The target is the Rho termination factor-like N-terminal domain-containing protein.

Target sequence: MRKYEKMNQVYTVQEGSLLEAQLIADGFEEVIEDGQIAEILATYSLSEMTLAELKALAKEKGIEGYSTKSKDELLEVLNGQI

Starting nanobody, numbered sequentially along the chain: EVQLQASGGGLVQPGGSLRLSCAASGITVSTYNMSWYRQAPGKQREVVATIESDGYIWYQDSVEGRFTISRDMAKNTVYLQMNSLKPEDTAVYFCNARKPFRFRDQYWGQGTQVTVSS

Every structure and binding outcome here is computed rather than measured.

The first variant carries E52Q, K99V and F101R. Binder E52, in CDR2, contacts target T50 and the L51 backbone. In CDR3, K99 grazes the target, while F101 rests against target I32, I40, A52, E53 and A56. In silico, affinity falls far below that of the starting design, our incumbent. No reliable pose emerges, so contacts cannot explain the loss.

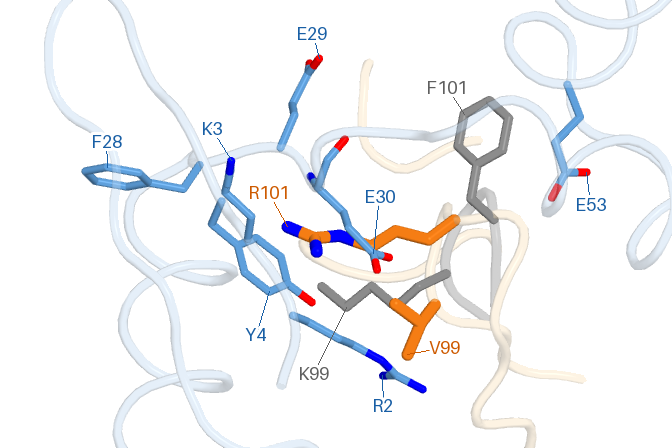
F101R and K99V are overlaid on the earlier pose near target R2, E30 and E53, with old side chains gray, new ones orange and target residues blue. Dashes in these pictures mark polar contacts in a single prediction; the text follows the consensus of the predictions, so the two can differ.

Y59L and F101V replace a CDR2 tyrosine that skims target D72 and that same phenylalanine. Carrying both, the modelled complex appears as stable as the incumbent, which stays. Valine settles against target E30 and Q36, suggesting that a smaller nonpolar group can find alternative packing.

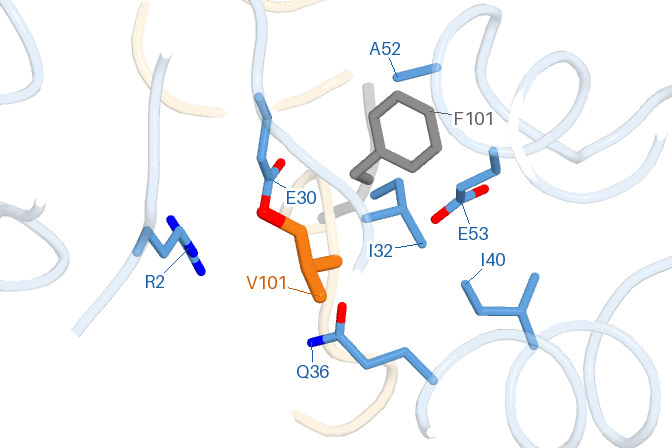
F101V is shown among target E30, I32, Q36 and E53.

Next come R102H, F103L and R104K, all in CDR3. Binder R102 forms salt bridges with target E20 and E30 but sits near positive R2. Binder F103 touches target E39 and I40, while position 104 has no steady partner. My read of the prediction: probably a gain in affinity, and all three are kept. Histidine hydrogen-bonds to target R2 and E30, and leucine extends its packing to target T43 and Y44. Reduced repulsion and a better fit could each contribute.

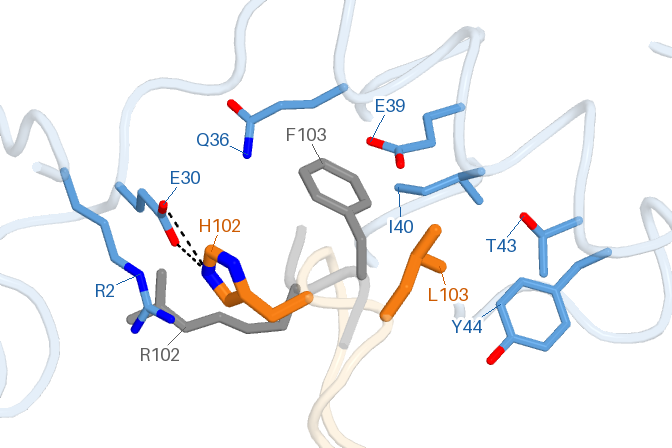
R102H and F103L appear beside target R2, E30, I40, T43 and Y44.

P100S and Q106R replace a proline lying against target T50 and E53 and a glutamine hydrogen-bonded to target Y44. With this pair, predicted binding improves, giving a new incumbent. Serine's hydroxyl bonds to target T50, arginine makes only glancing contact, and binder K104 pairs with target E15. The new polar contacts may outweigh the lost bond.

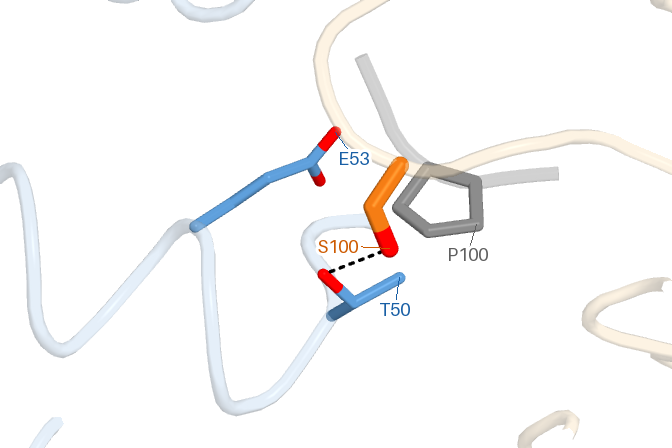
P100S is drawn with target T50 and E53.

Now take E52Q, Y56M and F101R. Binder E52 and Y56 hydrogen-bond to the target backbone at L51 and K71, respectively, and the phenylalanine occupies the patch around target I32 and A52. Relative to the incumbent, the computed association weakens greatly. The pose shifts: glutamine keeps its bond, but methionine and arginine hardly engage. Losing both rings is a plausible cause.

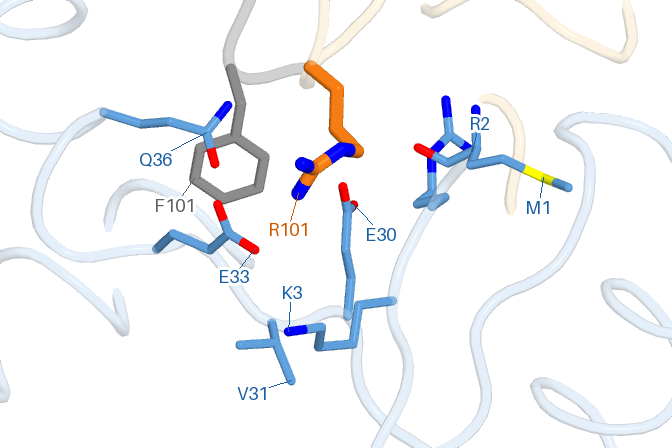
F101R appears near target R2 and Q36, with the old binder overlaid on the new pose.

S100L and D105N alter the serine bonded to target T50 and an aspartate paired with target R2. Predicted binding deteriorates sharply. Leucine lies against target T50, A52 and E53 without the hydrogen bond, and asparagine finds no lasting partner. Extra packing apparently cannot replace these polar interactions.

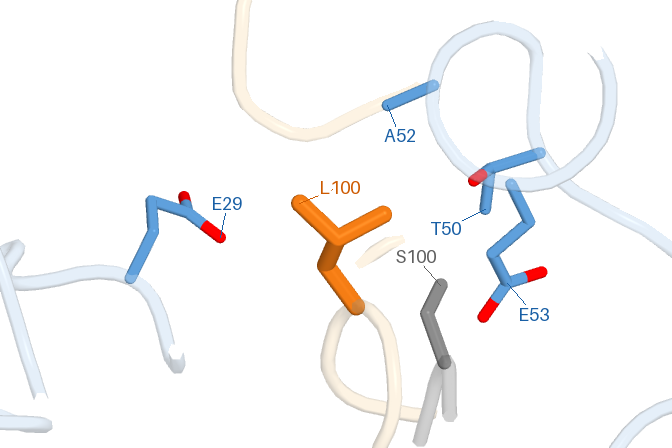
S100L is shown with target T50, A52 and E53.

F101K, D105E and R106Y change the ring beside target A52, the salt bridge to target R2 and a light contact with target T43 and Y44. In silico, affinity declines from the incumbent's. Lysine bonds to the backbone of target M1, glutamate loses the bridge, and tyrosine only brushes target Y44. Vacating the nonpolar patch may account for part of the loss.

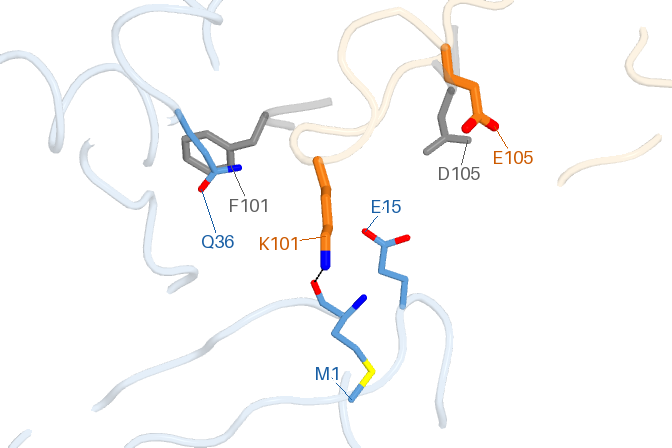
F101K and D105E appear with target M1, E15 and Q36, the old binder overlaid on the new pose.

W58T, F101N and R106Y revisit two of those sites and add a CDR2 tryptophan, which lies against target S47, K71 and L75 and hydrogen-bonds to D72. With these mutations, the modelled complex appears far less stable than the incumbent. Its pose is too uncertain to interpret, though removing two well-packed rings is probably costly.

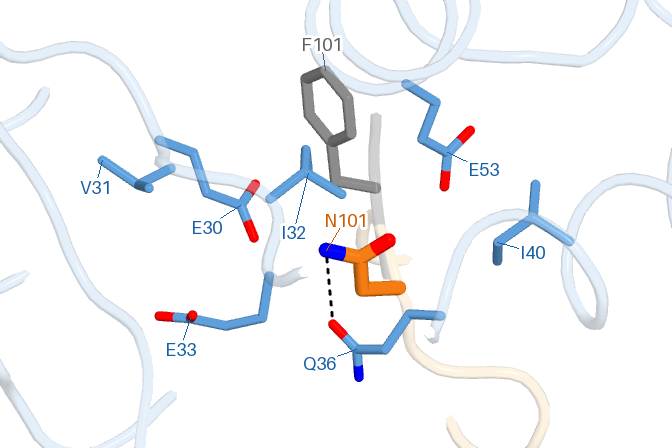
F101N is drawn among target I32, Q36, I40 and E53.

I57T changes a CDR2 residue with no lasting target contact. My read of the computation: probably no real difference, so the incumbent stays. Threonine also stays clear of the target, which likely explains the tolerance.

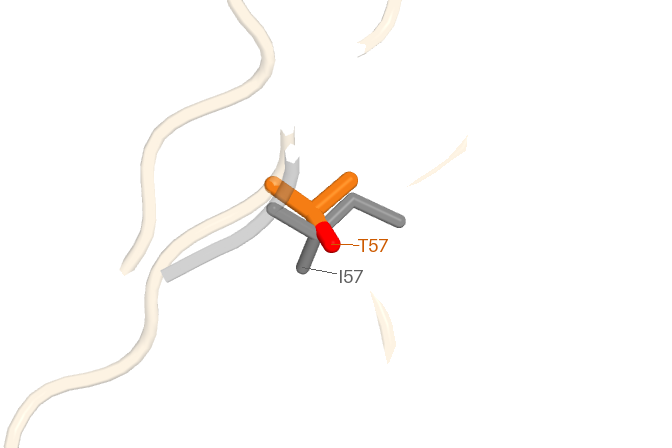
I57T is shown with no target residue close enough to draw.

L103S replaces the leucine nestled against target I40, T43 and Y44. Here, predicted binding suffers. Serine makes no steady contact and is presumably too small and polar for this largely nonpolar surface.

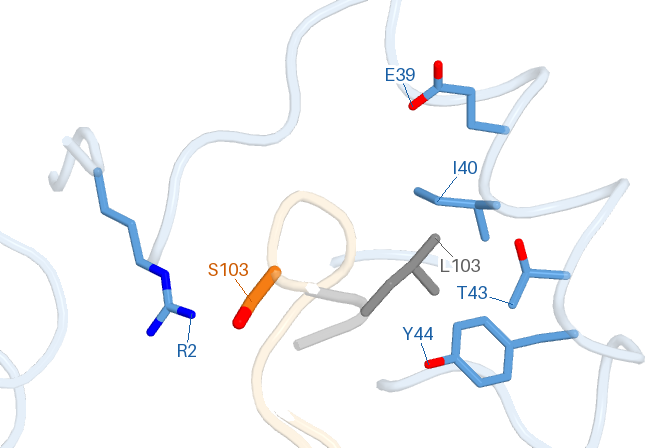
L103S appears beside target I40, T43 and Y44.

H102Q replaces a histidine that touches target R2 and hydrogen-bonds to target E30. Relative to the incumbent, it strengthens the computed association and is carried forward. Yet glutamine merely grazes target I40, and binder K104 loses its salt bridge. The contacts do not explain this gain.

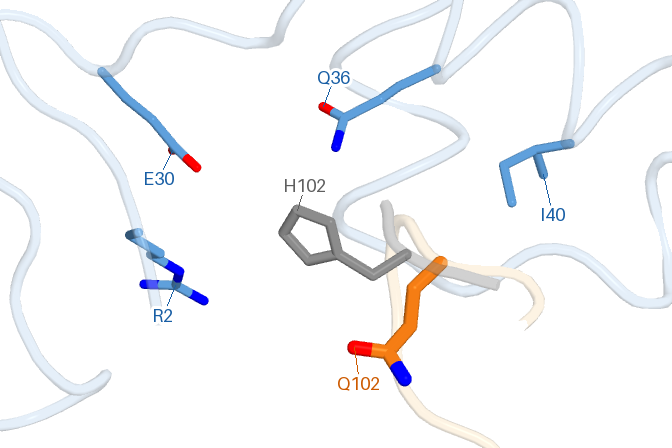
H102Q is shown with target R2, E30, Q36 and I40.

Y56D replaces the tyrosine that leans on target L51 and K71 and bonds to the latter's backbone. Binding is predicted to deteriorate. Aspartate scarcely reaches target L51, and is probably too short to reproduce either the packing or the bond.

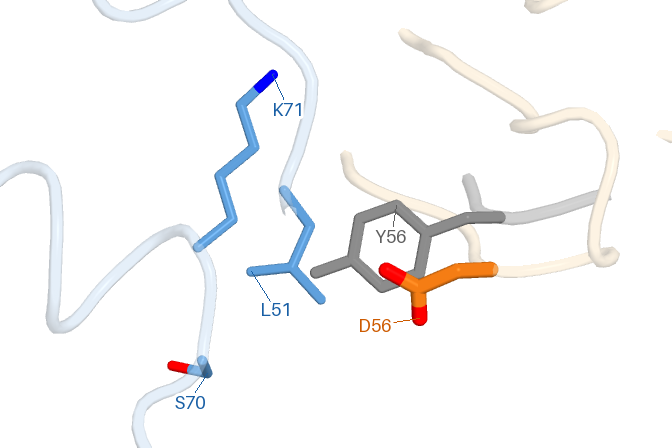
Y56D is drawn near target L51, S70 and K71.

S100G, F101L and R106G remove the hydroxyl bonded to target T50, the ring against target I32 and A52, and an arginine skimming target Y44. In silico, affinity drops far below the incumbent's. The glycines make little or no contact, and leucine moves to target Q36 and I40. Lost contacts and a more flexible CDR3 may both contribute.

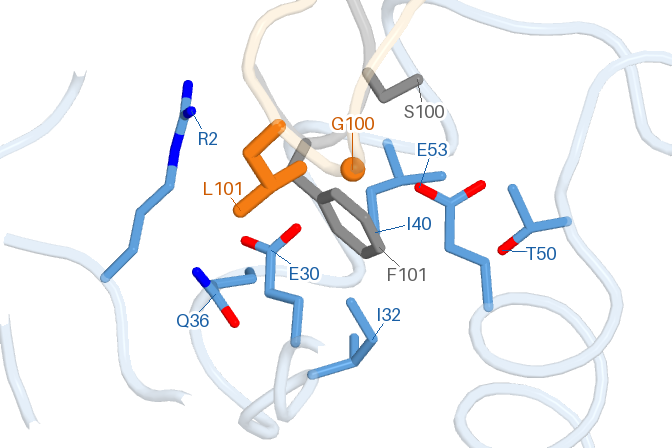
F101L and S100G appear among target Q36, I40, T50 and E53.

Consider E52N with R98T. The glutamate bonds to the backbone of target L51. The arginine, in CDR3, rests on target Y44, bonds to the E48 backbone and forms a salt bridge with E53. Carrying both mutations, the modelled complex appears much less stable than the incumbent. It adopts a different pose, with threonine on target T43 and asparagine faintly touching the region around target Y44. The original pair may help orient the binder.

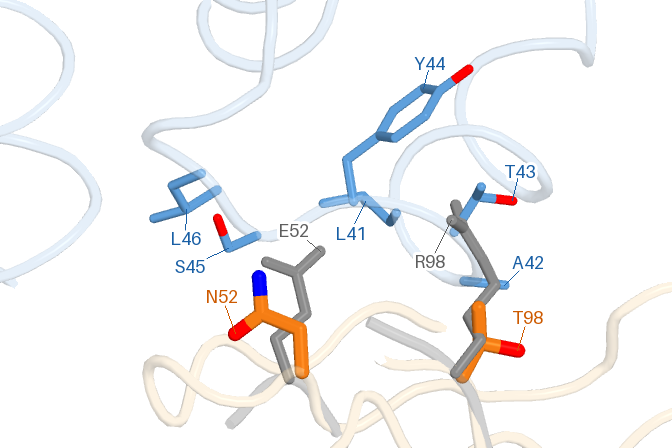
R98T and E52N appear along target L41 to L46, the old binder overlaid on the new pose.

W58Y and S100E change the tryptophan spanning target S47, K71, D72 and L75 and the serine at target T50. My read of the model: probably a loss in affinity. Both hydrogen bonds survive, but tyrosine misses target S47 and glutamate lies against negative target E53. Either could be responsible.

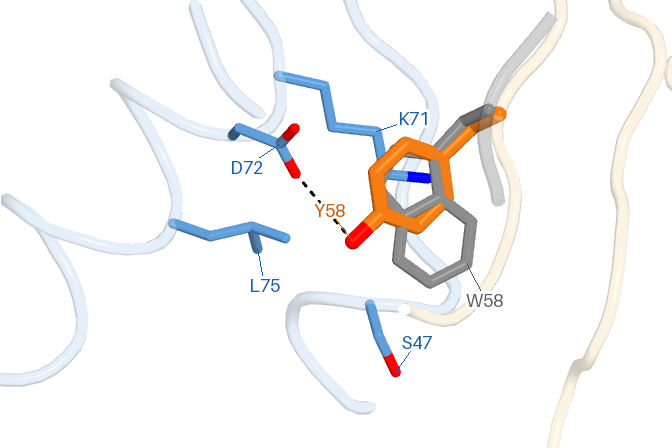
W58Y is shown with target S47, K71, D72 and L75.

Y56D, S100D and L103F alter residues contacting target K71, T50 and Y44, respectively. For this combination, predicted binding suffers greatly. Phenylalanine retains the leucine's contacts, but binder D56 again loses target K71, and binder D100 brings negative charge near target E53. Repulsion may compound the cost seen with Y56D alone.

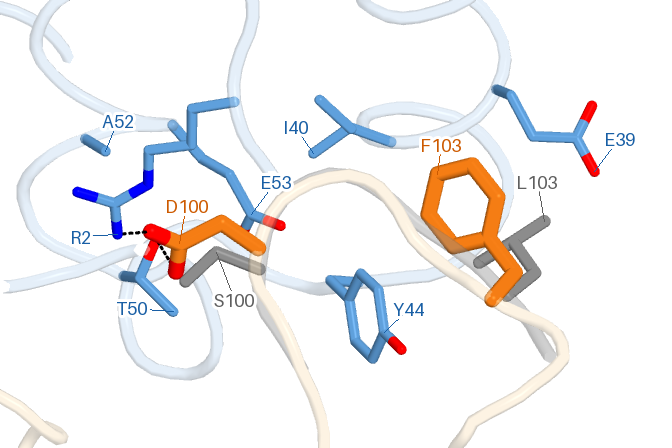
L103F and S100D are drawn with target I40, Y44, T50 and E53.

Y56W enlarges the ring that lies on target L51 and K71 and whose hydroxyl suits the K71 backbone. Relative to the incumbent, it greatly weakens the computed association. Tryptophan keeps the packing but loses the hydrogen bond, suggesting that an aromatic ring alone is insufficient. The contacts do not explain why it costs more than aspartate.

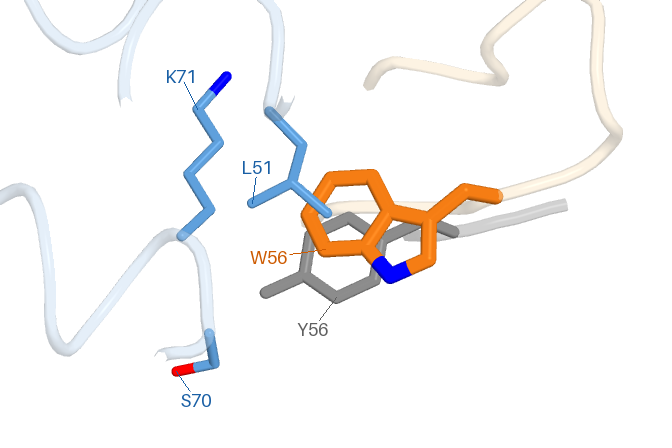
Y56W appears beside target L51, S70 and K71.

The best design carries P100S, R102Q, F103L, R104K and Q106R. It has a confidently modelled interface and is predicted to bind far better than the start.

Final sequence: EVQLQASGGGLVQPGGSLRLSCAASGITVSTYNMSWYRQAPGKQREVVATIESDGYIWYQDSVEGRFTISRDMAKNTVYLQMNSLKPEDTAVYFCNARKSFQLKDRYWGQGTQVTVSS

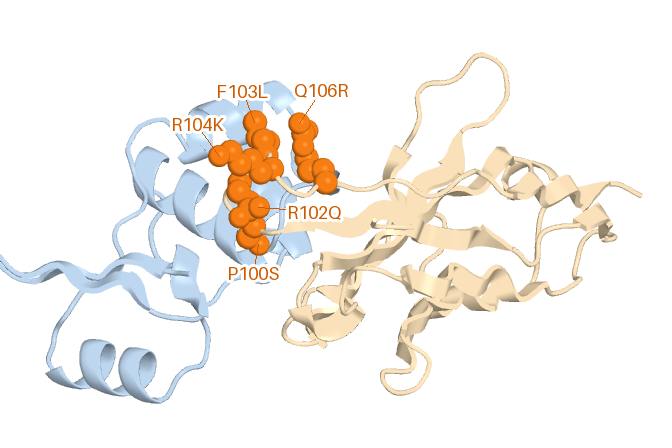
The final complex shows the target in pale blue, the binder in pale orange and the mutated side chains as orange spheres.

Against this target, the predictions favor an interface carried by CDR2 and CDR3, supported by binder N33, Y37 and V47 around target S47, E48 and T50. In CDR2, they favor tyrosine at 56 for both packing and a backbone hydrogen bond. In CDR3, they favor a nonpolar side chain such as leucine at 103, facing target I40, T43 and Y44, and glutamine over histidine at 102. Single mutations support these preferences.

Combined mutations suggest, less firmly, keeping binder E52 against the target backbone, the broad ring of binder W58, and positive binder R98 opposite target E53. They also point to a small, neutral hydrogen-bonding residue at 100 and a nonpolar one at 101, where phenylalanine is retained and valine appears tolerated. The predictions argue against acidic residues beside target E53, charged or polar side chains at binder 101, a small polar one at 103, and giving up the tyrosine at 56, even for a larger ring.